# A minibinder against Burkholderia acyl-homoserine-lactone synthase

The binder covers a surface of Burkholderia acyl-homoserine-lactone synthase made of short strands, helices and loops, where nonpolar side chains lie among charged ones. The binder has 78 residues and meets this surface mainly with three helices. All structures and changes in binding described here are computed, not measured.

Target sequence: MKPLIKIGHRDAFHPDEIREIFRLRARVFGERLNWDVNVFDGMEVDSYDALDPRYLTVRASDGQLCGCWRILSTQGPYMLKNSFTHLLEGQPAPNATDIWELSRFALASDTTTRQFGFSNPTVTSIASVLSYAHQSGITRYVTVTTPAIERMLRHLGVASRRFSPRNKVDAATPIALWIDVAESLSHLHRIPGLAAALPEHEHPSTEAA

Starting binder: ELEFFNDDDDDVVFTEPEIEYLRSFRDYFGPILGGDGSNSSSSSDYSEESLRKFLLRLFLKTRKDFKFDEFYFFFLRR

Folding the sequences together gives this model.
């Protein structure tokens, strides 16, 4: 079973696909994780969605949405700089054409373990954003996340470092990470099913309207 | 355009640039959050007023996090 990968700005997606992303986020962050998020008609959005970010979708072969991620430029507002400023500890916020932020990583829990044979939506999503970065001239990602997610990323071979060495190690406390794209890709040979998770025709800029 | 958002809360005074930000939010989010005909079976009672109140709450939360100049220049130039 081969996953369907799509990355692009909002206008590269049908409006119904965008609504599916927002509904998956509402289920994951609002219902399952019980975070204090903004939900309207079952759809979770925040102000960063208005900045025309790029979205990643991962779908099963039957079209069911399995995962999504949001990708924001560091040349404008983004969550580390504007919502989690204290995690910078006085350091200047990244602001560069080749540094982007990952946020709002959501996986559909009811389908994740059975649909991909030897790989799962988590591995597929990570491989996809790293491959996309390499193809797009993105050299690093930043993200605000948890120590539990940091450990999972490192287990999968993602080259990450804490933005500040003084971040707490409490599992509930947010941390800021740098992710090195080239180094992470050099480690991806350890992730089972990587080649199967990266379909060659899933480049948004080559899709004719 | 002050009337679009001032009908909702007379205690809140918005500057002209802030009204422009709110209009940008409506233009960006309105087609997605308010225009889903397939989900109208779940609720056609979601009024334009409910969407407007939601967008206002989202804006006020955003204004806390964004510096005014970032908010003004980045949102309005789209």
């Amino acid at each position: 079973m081969k996953p369907l990968i799509k990355i692009g700005h909002r206008d590269a997606f049908h409006p119904d696909e965008i609504r599916e992303i927002f509904r998956l986020r509402a289920r994951v962050f609002g219902e399952r994780l019980n975070w204090d998020v903004n939900v309207f008609d079952g759809m979770e959005v925040d102000s960063y969605d208005a900045l025309d970010p790029r979205y990643l979708t991962v779908r099963a072969s039957d079209g069911q949405l399995c995962g999504c991620w949001r990708i924001l430029s560091t040349q404008g507002p983004y969550m580390l700089k504007n919502s989690f400023t204290h995690l910078l500890e006085g350091q200047p916020a990244p602001n560069a054409t080749d540094i982007w932020e990952l946020s709002r990583f959501a996986l559909a829990s009811d389908t994740t373990t059975r649909q991909f044979g030897f790989s799962n939506p988590t591995v597929t999503s990570i491989a996809s954003v790293l491959s996309y970065a390499h193809q797009s001239g993105i050299t690093r990602y930043v993200t605000v996340t948890t120590p539990a997610i940091e450990r999972m990323l490192r287990h999968l071979g993602v080259a990450s470092r804490r933005f500040s060495p003084r971040n707490k190690v409490d599992a509930a406390t947010p941390i800021a990470l740098w992710i090195d794209v080239a180094e992470s890709l050099s480690h991806l040979h350890r992730i089972p099913g990587l080649a199967a998770a990266l379909p060659e025709h899933e480049h948004p800029s080559t899709e004719a309207a | 355009e002050l009337e679009f958002f001032n009908d909702d809360d007379d205690d809140v005074v918005f500057t002209e640039p802030e009204i422009e930000y709110l209009r940008s939010f409506r233009d960006y989010f309105g087609p997605i959050l308010g225009g889903d005909g397939s989900n109208s079976s779940s609720s056609s009672d979601y009024s334009e007023e409910s969407l407007r109140k939601f967008l206002l709450r989202l804006f006020l939360k955003t204004r806390k996090d964004f510096k005014f100049d970032e908010f003004y220049f980045f949102f309005l130039r789209r």

At the start, binder helix 1 lies across target Arg10, Arg19, Phe22 and Ala50. Helix 2 covers the target strand bearing Phe40, and helix 3 reaches target Pro77 and Lys81.

Every substitution is in the binder. Each trial makes several at once on the best design so far, so explanations for individual positions are inferences.

## Trial 1

It would seem that Phe25 to Leu, Leu58 to Ala and Phe75 to Tyr leave predicted affinity much lower. Phe25 rests on target Ser47 and Ala50, whereas leucine only grazes Ala50. Ala58 gives up packing against target Asn38 and Asp46 for a backbone hydrogen bond to Ser47. Tyr75 reaches target Ala50, but apparently cannot offset the smaller side chains.

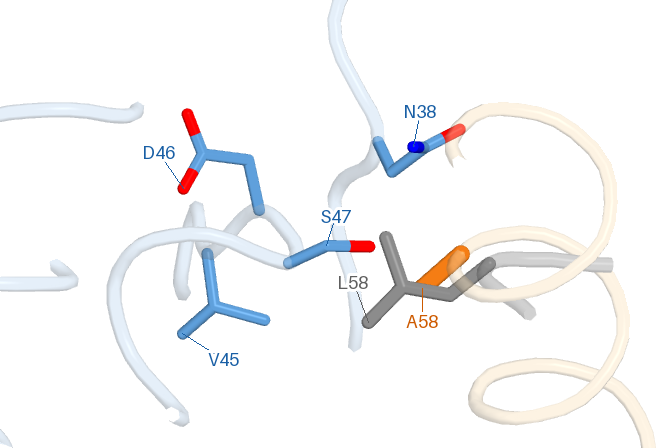
Leu58 to Ala near target Asn38, Asp46 and Ser47, with the old side chain gray, the new one orange and target residues blue. Throughout, dashed lines are the polar contacts of just the one model drawn; the text counts only contacts that most of the models share.

## Trial 2

Consider Tyr28 to Phe, Phe54 to Asn and Glu70 to Asp, which sharply worsen predicted binding. No reliable bound arrangement emerges, so only the old contacts offer clues. Tyr28 hydrogen-bonds to the backbone of target Asp49, which phenylalanine's ring cannot do. Phe54 covers target Val39, Phe40 and Val45, and Glu70 forms a salt bridge with target Lys81.

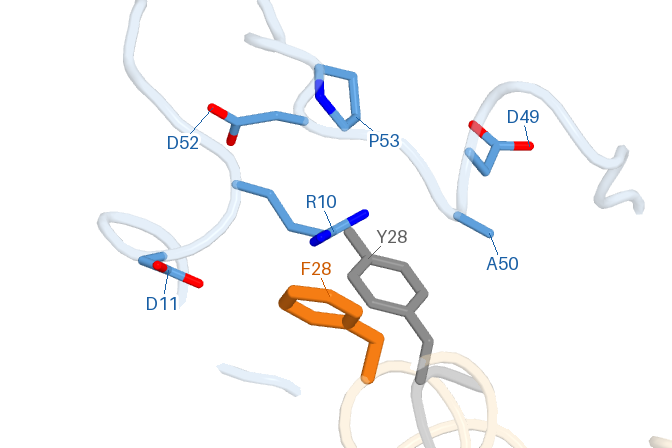
Tyr28 to Phe near target Arg10, Asp49 and Ala50.

## Trial 3

With Leu58 to Ala, Lys61 to Ala and Asp65 to Glu, predicted affinity sinks far below the best design so far. The variant cannot be placed with confidence. Lys61 and Asp65 only skim the target beforehand, so losing Leu58's contact with target Asn38 and Asp46 is a plausible cause, though unproven.

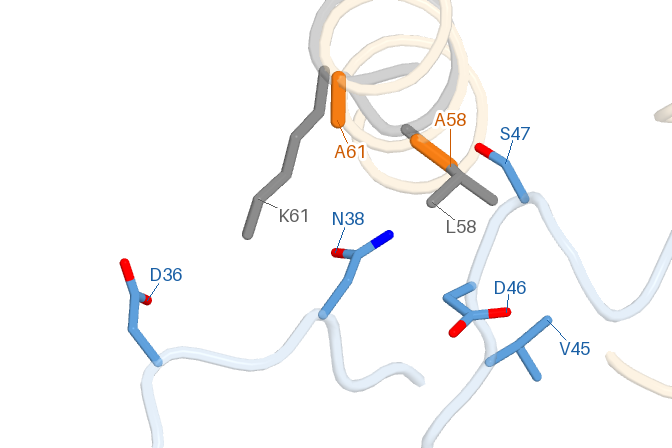
Leu58 to Ala and Lys61 to Ala near target Asp36, Asn38 and Asp46.

## Trial 4

With Ile32 to Leu, Leu33 to Lys and Leu51 to Gln, the modelled interaction suffers greatly. The binder's position becomes uncertain. Ile32 normally nestles against target Pro15, Ile18 and Phe22, while Leu33 and Leu51 both touch target Phe40. A charge and an amide probably suit this greasy patch poorly.

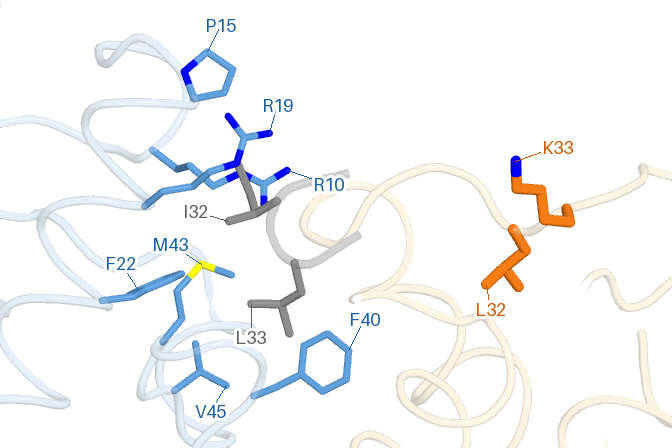
Ile32 to Leu and Leu33 to Lys, overlaid on the earlier pose, near target Phe22, Phe40 and Met43.

## Trial 5

It would seem that Leu51 to Val, Lys61 to Arg and Glu70 to Gln leave predicted affinity lower. Val51 still touches target Phe40, and Arg61 gains a salt bridge to target Asp36 and a hydrogen bond to Asn38. Neutral Gln70, however, loses the salt bridge to target Lys81 and the hydrogen bond to Asn82, which may outweigh those gains.

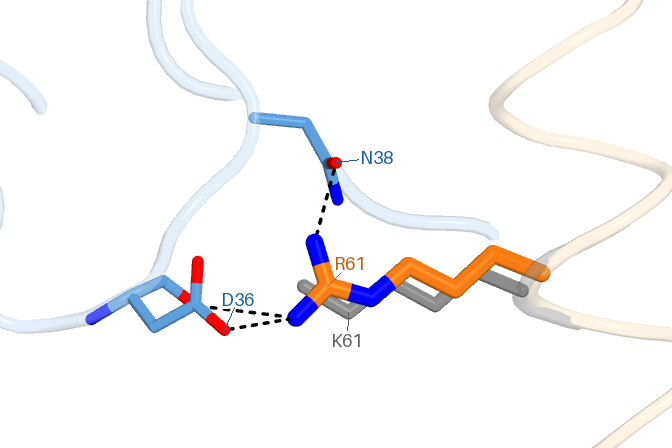
Lys61 to Arg near target Asp36 and Asn38.

## Trial 6

Consider Leu58 to Gly, Phe66 to Lys and Arg78 to His, which greatly weaken modelled binding. Gly58 retains only a trace of contact with target Asn38, and glycine may also loosen helix 2. Lys66 abandons the phenylalanine's seat on target Tyr48, Pro77 and Asn82. Position 78 is peripheral with either residue.

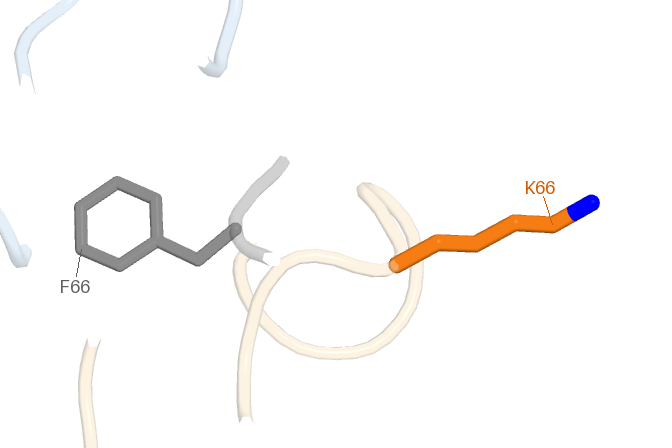
Phe66 to Lys, with the old binder overlaid on the new pose and no target residue close enough to draw.

## Trial 7

With Gly34 to Leu, Ser50 to Arg and Phe66 to Asp, predicted affinity rises above the best design so far. Leu34 adds nonpolar contact with target Phe40 where glycine offers none. Arg50 keeps the serine's contact with Phe40 and adds a salt bridge to target Asp41.

Asp66 has no lasting contact, but binder Phe71 now meets target Ser47 and Tyr48, and binder Lys67 meets target Asn82, perhaps compensating for the missing ring. All three substitutions are carried forward.

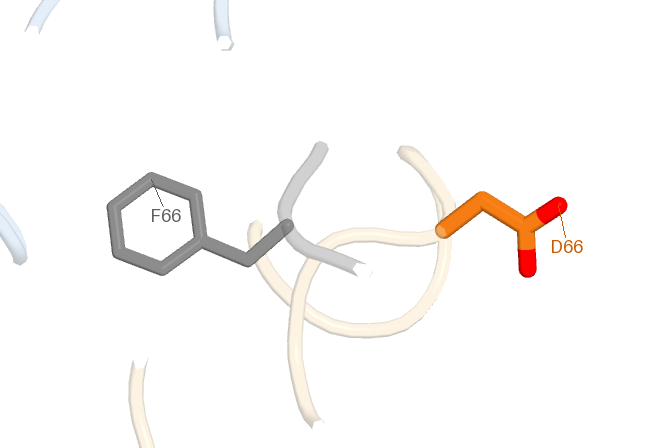
Phe66 to Asp, with the old binder overlaid on the new pose and no target residue near enough to show.

## Trial 8

With Tyr28 to Asn, Asp36 to Trp and Phe54 to Asn, the predicted interaction suffers badly. No dependable complex results. Binder Asp36 has little contact to lose, but the rings at 28 and 54 cover target Arg10 and Ala50, and Val39 and Phe40, respectively. Asparagine is probably too small and polar to replace them.

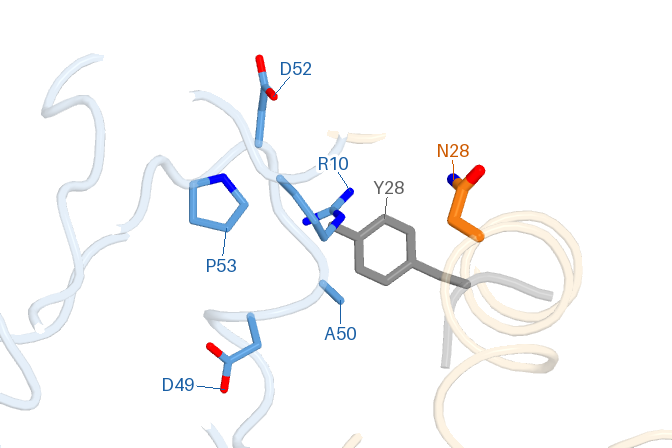
Tyr28 to Asn near target Arg10, Ala50 and Asp52.

## Trial 9

It would seem that Phe25 to Lys, Leu33 to Ala and Arg50 to Leu leave computed affinity far lower. The binder finds no convincing placement. The substitutions remove a ring from target Ser47 and Ala50, bulk from target Phe40 and Met43, and the charge paired with target Asp41. Any of these could matter.

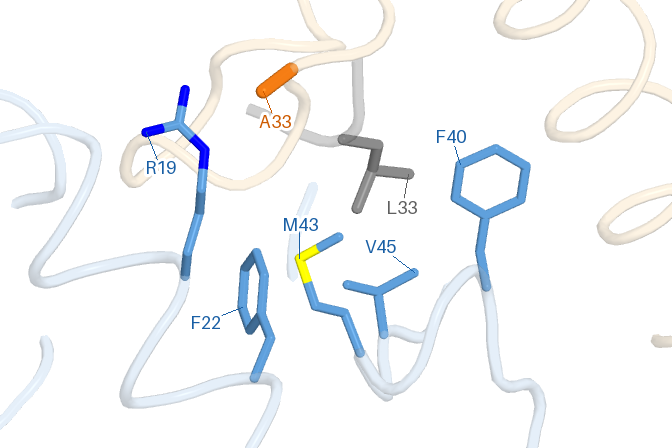
Leu33 to Ala, overlaid on the earlier pose, near target Phe40 and Met43.

## Trial 10

Consider Leu33 to Ala, Gly35 to Phe and Asp36 to Gly, which severely worsen predicted binding. Ala33 keeps target Phe40 but no longer reaches Met43. Phe35 loses the glycine's backbone hydrogen bond to target Arg19, and position 36 remains marginal. The binder shifts and its Leu34 leaves target Phe40, suggesting that this stretch helps set the docking position.

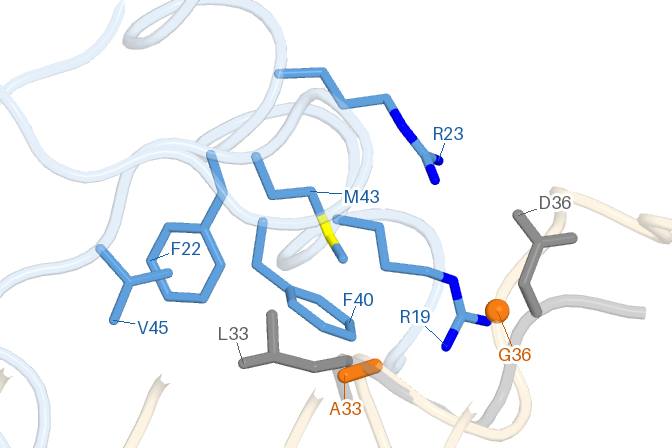
Leu33 to Ala and Asp36 to Gly near target Arg19, Phe40 and Met43.

## Trial 11

With Arg50 to Asn, Leu58 to Lys and Phe74 to Leu, expected affinity falls well below the best design so far. Asn50 loses the salt bridge to target Asp41, and Lys58 touches target Asn38 but not Asp46. Phe74 spans target Leu51, Gln75, Gly76 and Pro77, while leucine reaches only Pro77. That loop seems to favor a broad, flat ring.

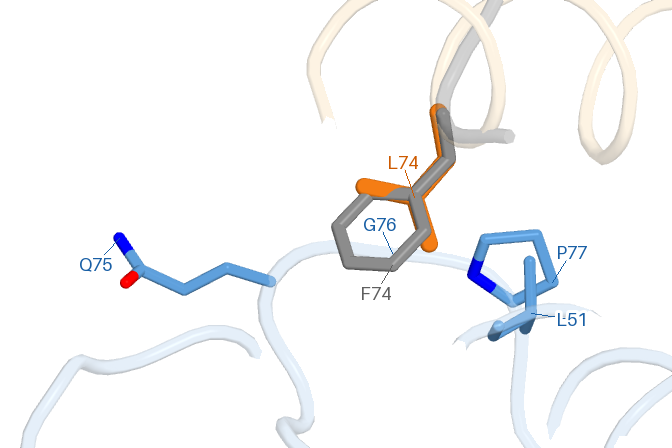
Phe74 to Leu near target Leu51, Gln75, Gly76 and Pro77.

## Trial 12

With Glu16 to Pro, Leu58 to Asn and Thr62 to Leu, the predicted interaction benefits. Asn58 trades packing against target Asn38 and Asp46 for a hydrogen bond to Ser47. Leu62 gives up the threonine's hydrogen bond to that serine but lies against it. The hydrogen bond thus moves along the helix, and position 58 evidently need not be hydrophobic.

Position 16 has no steady contact before or after, so contacts cannot explain any effect of the proline. All three substitutions are carried forward.

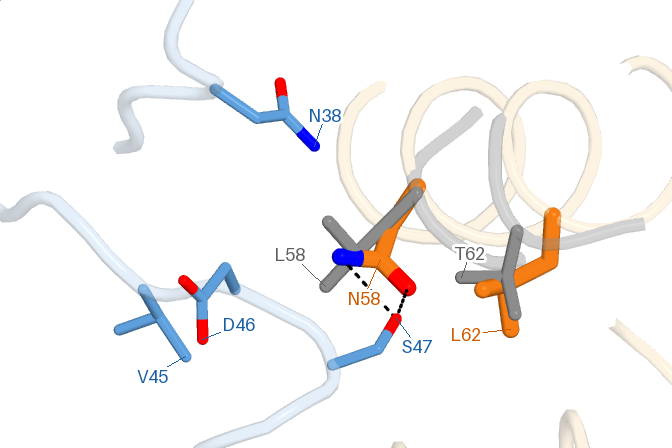
Leu58 to Asn and Thr62 to Leu near target Asn38, Asp46 and Ser47.

## Trial 13

It would seem that Tyr28 to Leu, Glu70 to Arg and Phe75 to Tyr leave modelled affinity lower. Leu28 still touches target Arg10 and Ala50 but loses the backbone hydrogen bond to Arg10. Arg70 forfeits the salt bridge to target Lys81, whose charge may now repel it. Tyr75 contacts target Leu51 instead of Ala50.

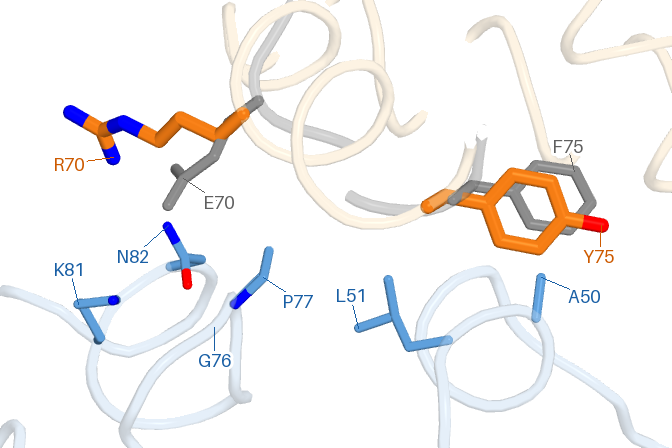
Phe75 to Tyr and Glu70 to Arg near target Ala50, Leu51 and Lys81.

## Trial 14

Consider Tyr28 to His, Asp36 to Ala and Glu70 to Lys, which greatly worsen computed binding. His28 hydrogen-bonds to target Arg10 but lacks the tyrosine's packing. Ala36 loses the salt bridge that the aspartate now makes with target Arg23, and Lys70 loses the one with target Lys81. Both basic sites are left without their acidic partners, a likely cost.

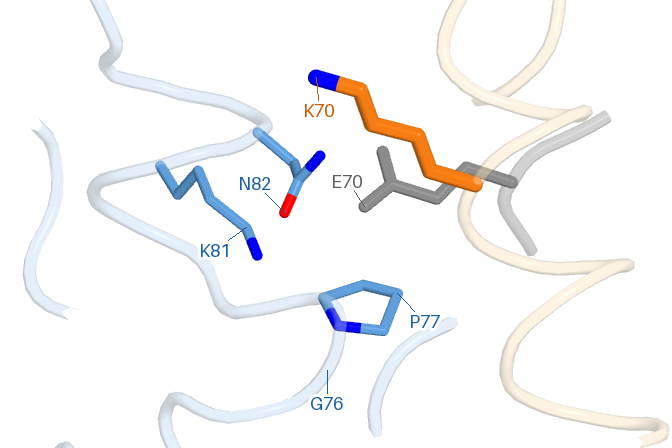
Glu70 to Lys near target Pro77, Lys81 and Asn82.

## Trial 15

With Leu51 to Trp, Leu62 to Tyr and Glu70 to Asp, predicted affinity drops far below the best design so far. Trp51 keeps contact with target Phe40 but may crowd binder Arg50, which loses it. Tyr62 adds target Tyr48 to its contacts. Asp70 still hydrogen-bonds to target Asn82 but misses Pro77 and Lys81, suggesting that length matters here as well as charge.

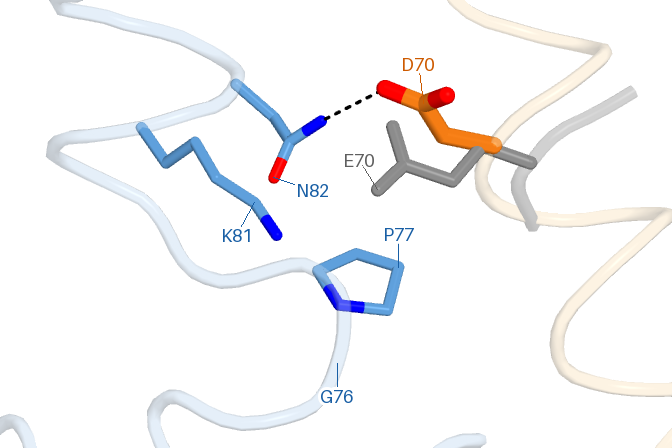
Glu70 to Asp near target Pro77, Lys81 and Asn82.

## Trial 16

With Tyr28 to Leu, Phe29 to Leu and Asp36 to Glu, the modelled interaction suffers heavily. Leu28 again lacks the backbone hydrogen bond to target Arg10. Leu29 keeps target Asp49 and Ala50 but falls short of Phe22 and Val45, which the ring reaches. Glu36 fails to hold target Arg23 despite keeping the charge, so geometry probably matters.

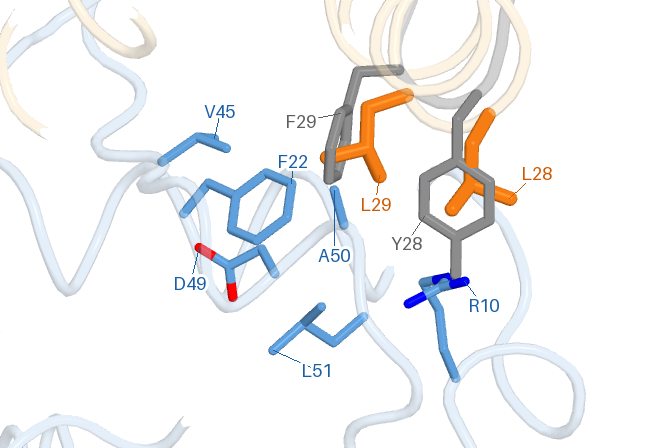
Phe29 to Leu and Tyr28 to Leu near target Arg10, Phe22, Val45 and Ala50.

## Trial 17

It would seem that Arg50 to Leu, Phe71 to Asn and Phe75 to Ile leave expected affinity much lower. Leu50 touches target Phe40 but cannot pair with Asp41. Phe71 fills the space among target Ser47, Tyr48, Leu51 and Pro77, of which asparagine keeps only Pro77. Ile75 loses target Ala50. Helix 3 appears to rely on its rings for reach.

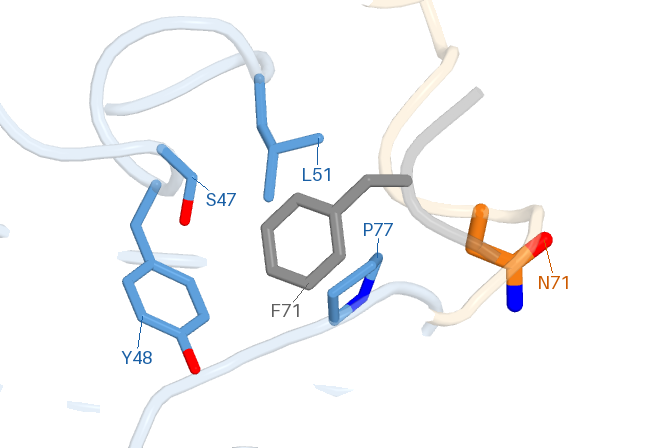
Phe71 to Asn near target Ser47, Tyr48, Leu51 and Pro77.

## Trial 18

Consider Leu33 to Ile, Leu62 to Phe and Phe71 to Leu, which sharply weaken predicted binding. No trustworthy pose is found, although all three positions stay hydrophobic. Shape may be responsible: isoleucine branches differently beside target Phe40 and Met43, phenylalanine adds bulk at target Ser47, and leucine offers less surface to target Tyr48 and Pro77.

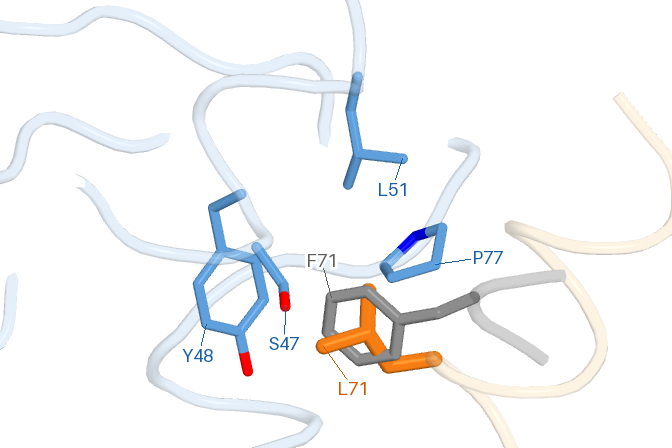
Phe71 to Leu near target Tyr48, Leu51 and Pro77.

## The final design

The best design overall comes from trial 12. It has a confidently modelled interface and is predicted to bind better than the start. It carries Glu16 to Pro, Gly34 to Leu, Ser50 to Arg, Leu58 to Asn, Thr62 to Leu and Phe66 to Asp.

Final binder: ELEFFNDDDDDVVFTPPEIEYLRSFRDYFGPILLGDGSNSSSSSDYSEERLRKFLLRNFLKLRKDDKFDEFYFFFLRR

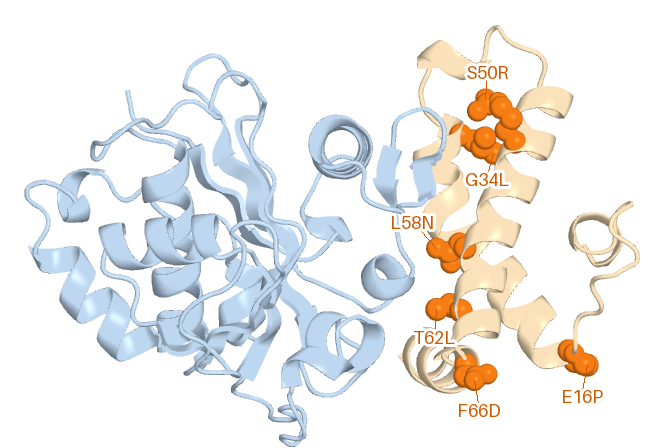
The whole final complex, with the target pale blue, the binder pale orange and side chains that differ from the start as orange spheres.

## What the target wants

No substitution is tested alone, so these preferences describe combinations. The predictions favor aromatic rings at binder positions 25, 28, 29, 71, 74 and 75, spread around target Ser47, Ala50 and Pro77, with tyrosine at 28 beside target Arg10. They also favor a nonpolar cluster of binder Leu33, Leu34, Leu51 and Phe54 around target Phe40, with binder Ile32 against target Phe22.

Among polar contacts, they favor binder Arg50 opposite target Asp41, binder Glu70 opposite target Lys81, and binder Asp36 opposite target Arg23. At target Ser47, they favor a hydrogen bond from binder Asn58, with binder Leu62 alongside.

They argue against shrinking the interface rings, making the Phe40 cluster's leucines or phenylalanine polar, and neutralizing, reversing or shortening Glu70. Even swaps between similar hydrophobic side chains call for caution.